Client: What is the starting design, and how does it sit?

Consultant: It is an 83-residue helical minibinder against a Nudix hydrolase domain-containing protein from Spirosomataceae. All structures and outcomes here are computed predictions, not measurements.

Client: These are the sequences.

Target: MTDNLQQEIARKYGNKIRVRVCGCLLKDGKILLLRHEGIGPKGHYWNVPGGQPEKGESLKKALLREFEEETHLNVKIGGLLCQREFIQPPLHAIEFYFEVSFLGGEAKLGSDPENVVILSQLKWFSEAEFEQIDPESKPDFLKEYIQFG

Binder: GAGINFSPAERAYIRRVAERARENPEELDRYIMQLFDLFFSRAAGLSPELIMMALPQFIDAVEELTGDPELVERMREVLRRLQ

The predicted pose of the binder on its target:
């Protein structure tokens, strides 16, 4: 039995395919992104709100919950924009990106005390501002699926 | 510095694990597993892209906190073999 360390990590943390839901919220020609501090080659990463569904939770219900938790916004989940696979051992994930519409509230950065990475900023980006983010510091592929208006 | 957000207690834990690893070199991988366990427990809410971006930064943070090149090189080797 080969119980070496990399195999144990893969067994413990890579033993299933993860599902994530993610939301592209556009309002007044701008997309909402959350800045994750201190990671990546440029020291930060801007991502859309999202998370993992809980057992028994539909994808859209999970995304509504994640938006409320991370941004305090009231939103409506629209259609599927795309799906992405992430396969980089030990991790394997399928991610679903949805259109999201603003219903109400003022965006306010939420927190998850269990996260190792600080959410440091919540910001609305115009198309020009989104394009200026370094490709390694954003989900750059979204440029092919979102329409800023 | 390191962009990985550990509390003062977690930083002290990392230093203590590194100290125990130095004191018990034949159990090095056991202590390295404790460090990876800490990372993955704290990274559980992140997207997989962010988890994989954060792993090398975590190892850099361990290097910064401990100054232990043997520990850190073994951690980097384990990460390379994972991929």

Consultant: Binder helices 2 and 4 lie against the target's N-terminal helix, from Leu5 to Tyr13. Helix 3 meets target strands and loops around Tyr45, Phe86 and Leu91, while the binder's opening loop touches target Val116.

Client: Binder Phe40, in helix 2, rests on target Ile9 and Tyr13. Could F40M give a tighter hold?

Consultant: No, a looser hold is predicted. Methionine keeps Tyr13 but loses Ile9, suggesting that a broad ring covers this patch better than a flexible chain.

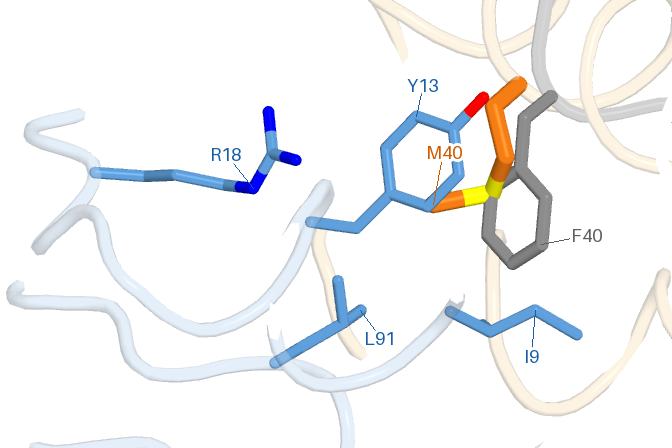
F40M near target Ile9, Tyr13, Arg18 and Leu91, with the old side chain gray, the new one orange and target residues blue. In every panel, a dashed line is a polar contact in that particular model; a bond that most other predictions lack is treated as absent in the text.

Client: Binder Arg81, in helix 4, touches target Gln6. How would you classify R81L?

Consultant: Affinity-enhancing, by prediction, so it becomes the baseline. Leucine touches both Gln6 and Asp3 of the target, and binder Arg74 gains a salt bridge to Asp3. The compact side chain may let the helices settle together.

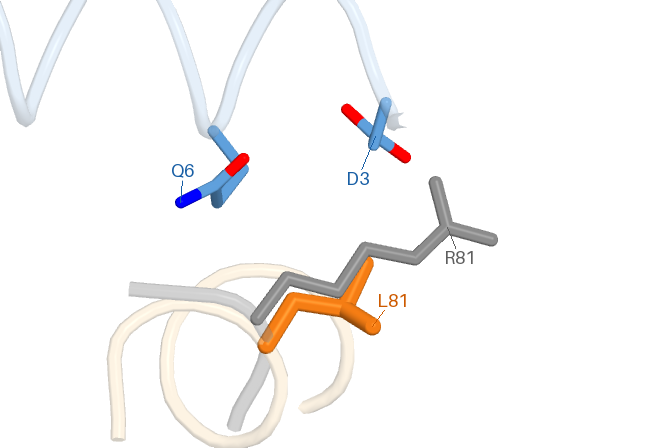
R81L beside target Asp3 and Gln6.

Client: Next door, binder Leu82 contacts target Gln6, Ile9, Ala10 and Pro90. Does L82Y improve binding?

Consultant: No, predicted binding is worse. Tyrosine hydrogen-bonds to the Gln6 backbone and reaches Pro89, but loses Ala10. Helix 3 also loses contacts, so the larger ring may shift the binder.

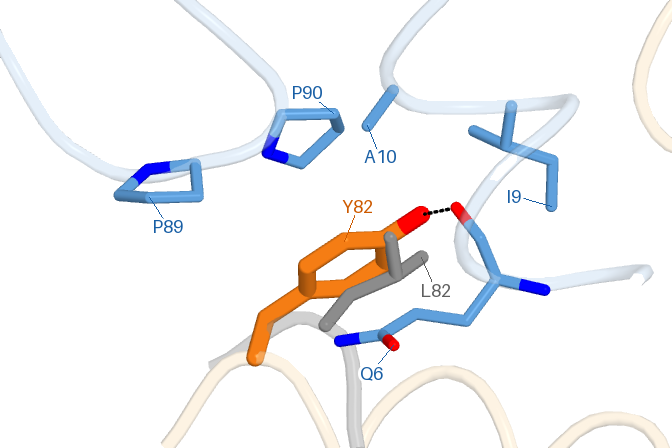
L82Y among target Gln6, Ile9, Ala10, Pro89 and Pro90.

Client: In helix 3, binder Gln57 touches target Ile39 and hydrogen-bonds to the Gly38 and Gly40 backbones. Could Q57S tighten the hold?

Consultant: No, the modelled hold stays similar, and the baseline stands. Serine keeps only the Gly38 bond, so glutamine's other contacts seem to add little.

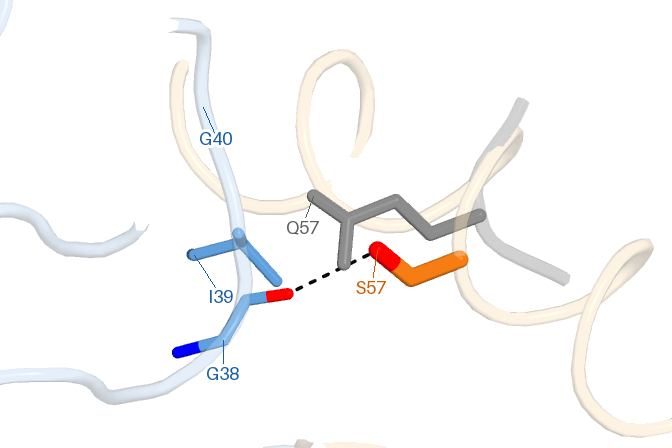
Q57S beside target Gly38, Ile39 and Gly40.

Client: Binder Asp37, in helix 2, forms a salt bridge with target Lys12 and a hydrogen bond with Tyr13. Where does D37E fall?

Consultant: It is predicted to reduce affinity. Glutamate keeps the salt bridge but loses the Tyr13 bond. The shorter acid probably has the reach to serve both partners.

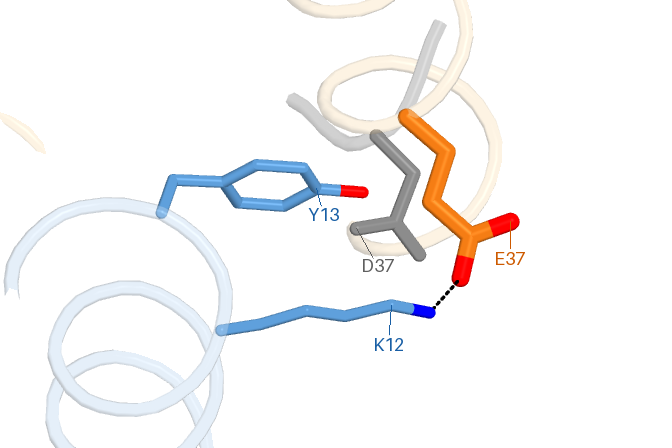
D37E with target Lys12 and Tyr13.

Client: In the same helix, binder Asp29 touches target Leu5 and sits near the like-charged Asp3. Does D29E help binding?

Consultant: No, computed binding is far worse. Glutamate touches target Met1 and Leu5, while binder Arg74 loses its bridge to Asp3. The extra length may disturb the target's N-terminus.

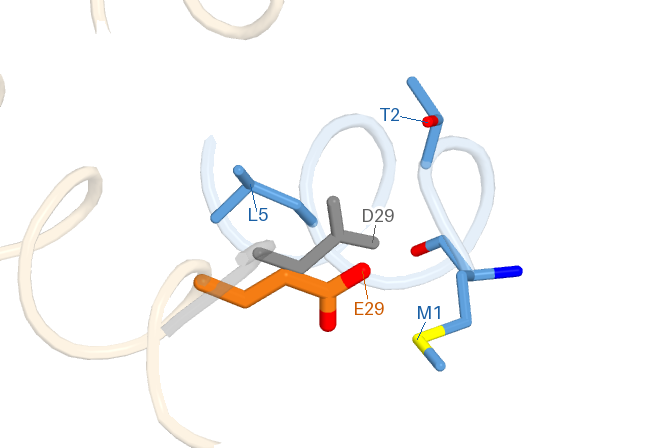
D29E near target Met1, Thr2 and Leu5.

Client: Binder Ser47, in the loop before helix 3, contacts target Arg20, and Leu81 contacts target Asp3 and Gln6. Could S47G/L81I strengthen the grip?

Consultant: No, a far looser grip is expected. Glycine only grazes Arg20, and isoleucine loses Asp3. A floppier loop or isoleucine's branching could be responsible, but this step cannot separate them.

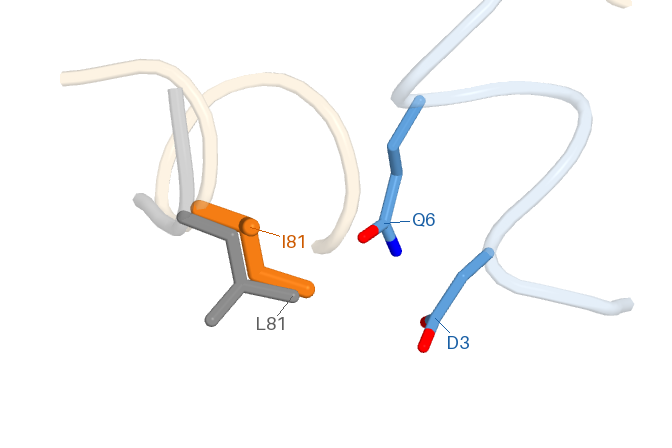
The L81I edit beside target Asp3 and Gln6.

Client: In helix 4, binder Arg74 bridges to target Asp3, and Val78 lies against target Leu5 and Gln6. How does R74L/V78I classify?

Consultant: As strongly affinity-reducing in the prediction, with no reliable placement of the binder, so new contacts cannot be read. Leucine cannot form the salt bridge and isoleucine adds bulk, but either explanation is conjecture.

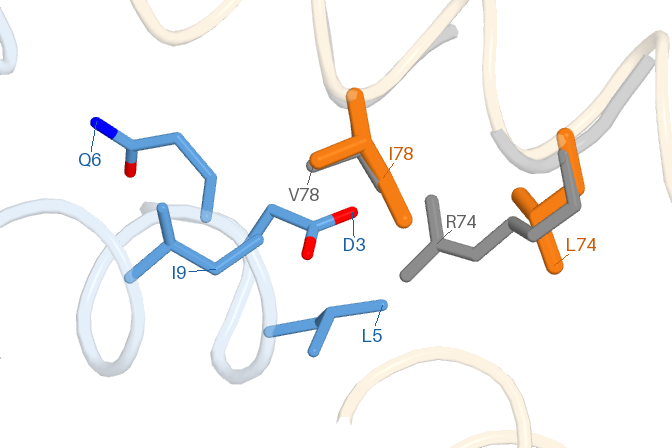
R74L/V78I laid onto the earlier design's pose, near target Asp3, Leu5, Gln6 and Ile9.

Client: Binder Pro48, at the start of helix 3, touches target Phe86, Ala93 and Glu95. Does P48A improve binding?

Consultant: Yes, the prediction improves, and this is the new baseline. Alanine contacts target Phe86 and Leu91. Binder Gly45 gains a backbone hydrogen bond to target Arg20, and binder Glu49 no longer sits close to the like-charged Glu95. Removing the rigid ring may let the loop settle.

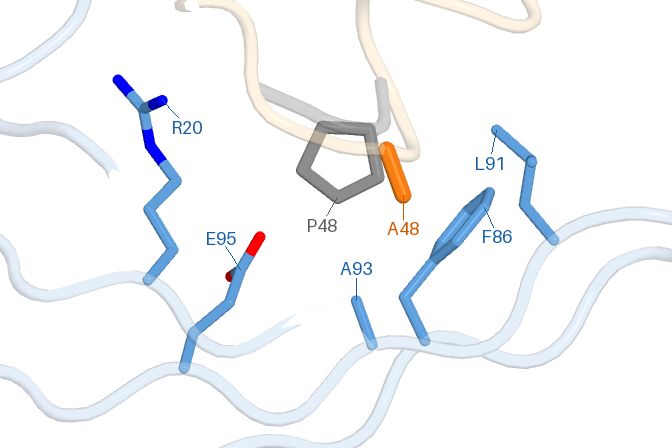
P48A among target Arg20, Phe86, Leu91, Ala93 and Glu95.

Client: In the opening loop, binder Asn5 shares a backbone hydrogen bond with target Val116 and touches Ile118. Binder Glu10, in helix 1, just brushes target Glu114. Could N5R/E10Q give a tighter hold?

Consultant: Yes, a tighter hold is predicted, so both edits join the baseline. Arginine hardly reaches Val116, but glutamine hydrogen-bonds to the Glu114 backbone, and binder Leu46 gains a backbone bond to target Arg20. Removing an acid near Glu114 plausibly helps, though neither edit appears alone.

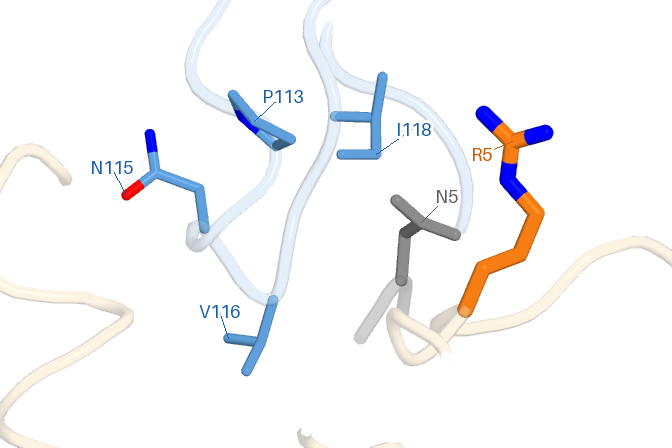
The N5R edit near target Pro113, Asn115, Val116 and Ile118.

Client: Binder Phe36, in helix 2, covers target Ile9, while Val78 meets target Leu5 and Gln6. What class is F36N/V78A?

Consultant: Strongly affinity-reducing, as modelled. Asparagine makes only glancing contacts, and alanine loses Gln6. Both remove nonpolar bulk against the target helix, which probably loosens the packing, though their shares are unknown.

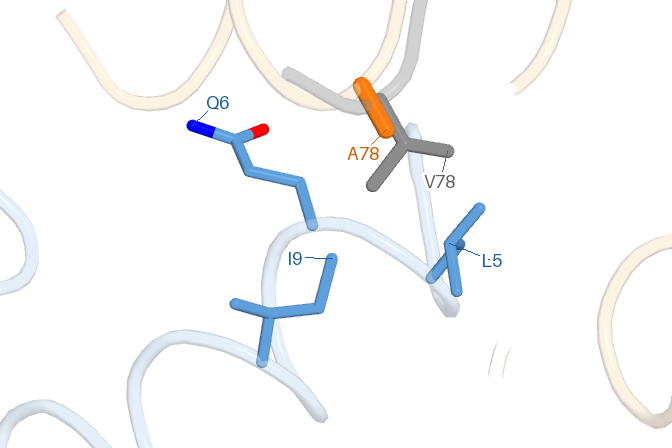
The V78A edit beside target Leu5, Gln6 and Ile9.

Client: Binder Ala44, in the loop after helix 2, makes a backbone hydrogen bond to target Gln52. Does A44G make binding better?

Consultant: No, it is predicted to make it worse. The bond disappears, and binder Leu50 slips off target His36. Glycine's flexibility may leave the loop less well positioned.

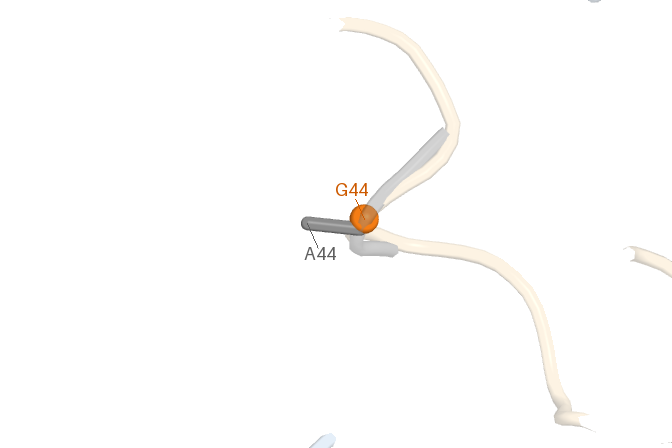
A44G, with no target residue close enough to be drawn.

Client: In this baseline, binder Phe40 rests on target Tyr13. Could F40G firm up the hold?

Consultant: No, the computed hold is far looser. Glycine scarcely meets Tyr13 and tends to destabilize helices. Together with the methionine result, this suggests the position needs its ring.

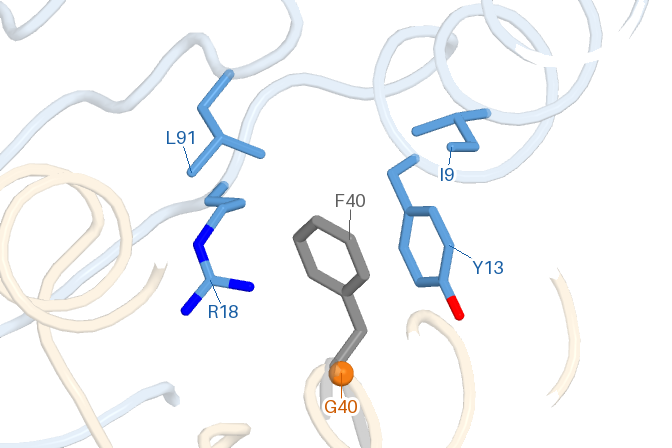
F40G near target Ile9, Tyr13, Arg18 and Leu91.

Client: Binder Leu50, in helix 3, nestles among target His36, Ile39 and Tyr45. How would you classify L50Y?

Consultant: As sharply affinity-reducing, by prediction. Tyrosine keeps Ile39 and Tyr45 but loses His36, and binder Leu46 loses its bond to target Arg20. The long, flat ring probably fits this hollow poorly.

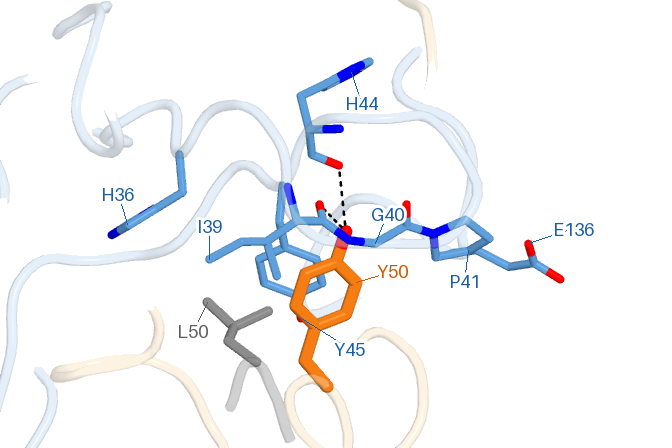
L50Y with surrounding target residues, including His36, Ile39 and Tyr45.

Client: With Leu50 in that hollow and binder Arg74 paired with target Asp3, does L50P/R74E improve binding?

Consultant: No, predicted binding is far worse. Proline gains a backbone bond with target Gly40 but loses His36. Glutamate hydrogen-bonds to target Thr2, and the Asp3 bridge is gone. Helix strain, charge reversal or both could explain it.

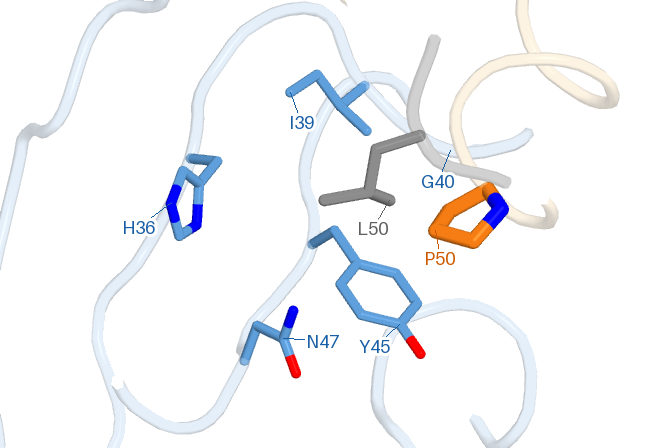
The L50P edit among target His36, Ile39, Gly40, Tyr45 and Asn47.

Client: Binder Asp29 still touches target Leu5, close to the acidic Asp3. Could D29F give a tighter hold?

Consultant: No, a far looser one is expected. Phenylalanine contacts target Met1 and Leu5, while binder Val78 loses target Gln6. As with glutamate, a larger side chain seems to crowd this corner, even with the charge removed.

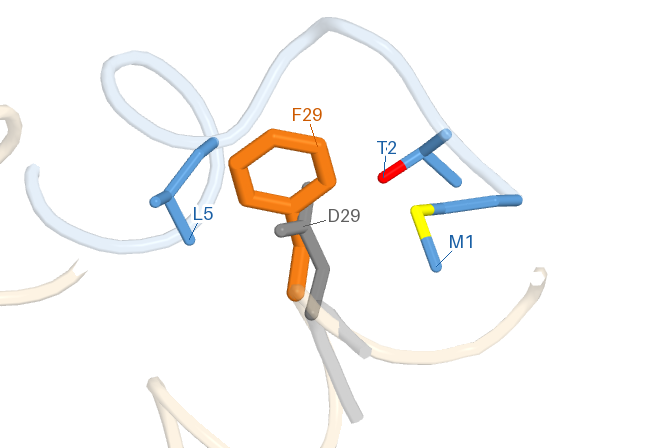
D29F near target Met1, Thr2 and Leu5.

Client: Which design comes out best overall?

Consultant: The one carrying N5R/E10Q/P48A/R81L. Its predicted binding is far better than the starting design's, and its interface is modelled with confidence.

Final sequence: GAGIRFSPAQRAYIRRVAERARENPEELDRYIMQLFDLFFSRAAGLSAELIMMALPQFIDAVEELTGDPELVERMREVLRLLQ

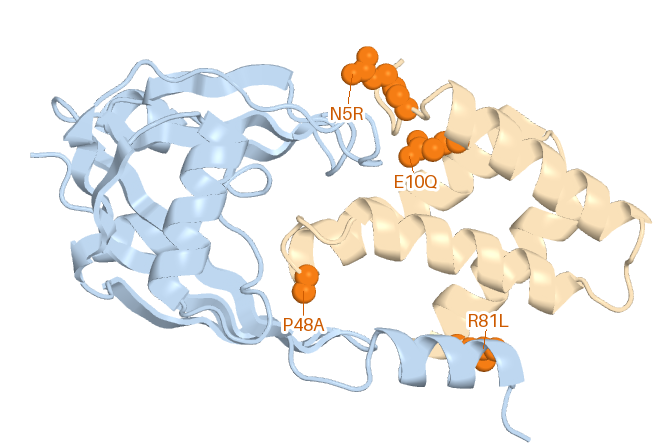
The final complex, with the target pale blue, the binder pale orange and side chains that differ from the start as orange spheres.

Client: What does this target want from a binder?

Consultant: Along the target's N-terminal helix, the predictions favor nonpolar side chains of matching size: binder Phe40 on Tyr13, and leucines at 81 and 82 around Gln6. They also favor short acids at 29 and 37, the latter engaging target Lys12 and Tyr13. Binder Phe36, Val78 and the Arg74 bridge to target Asp3 look worth keeping, though those residues change only in paired edits.

At the target's strands, they favor alanine at binder position 48 against Phe86 and Leu91, leucine at 50 against His36, Ile39 and Tyr45, and a loop whose backbone bonds to Arg20 and Gln52. Binder Gln10 near target Glu114 is favored in company with Arg5, and position 57 tolerates serine.

They argue against larger side chains at binder positions 29, 37, 50 and 82, methionine at 40, and glycine at 40 or 44. A new hydrogen bond is not enough when the surrounding fit suffers.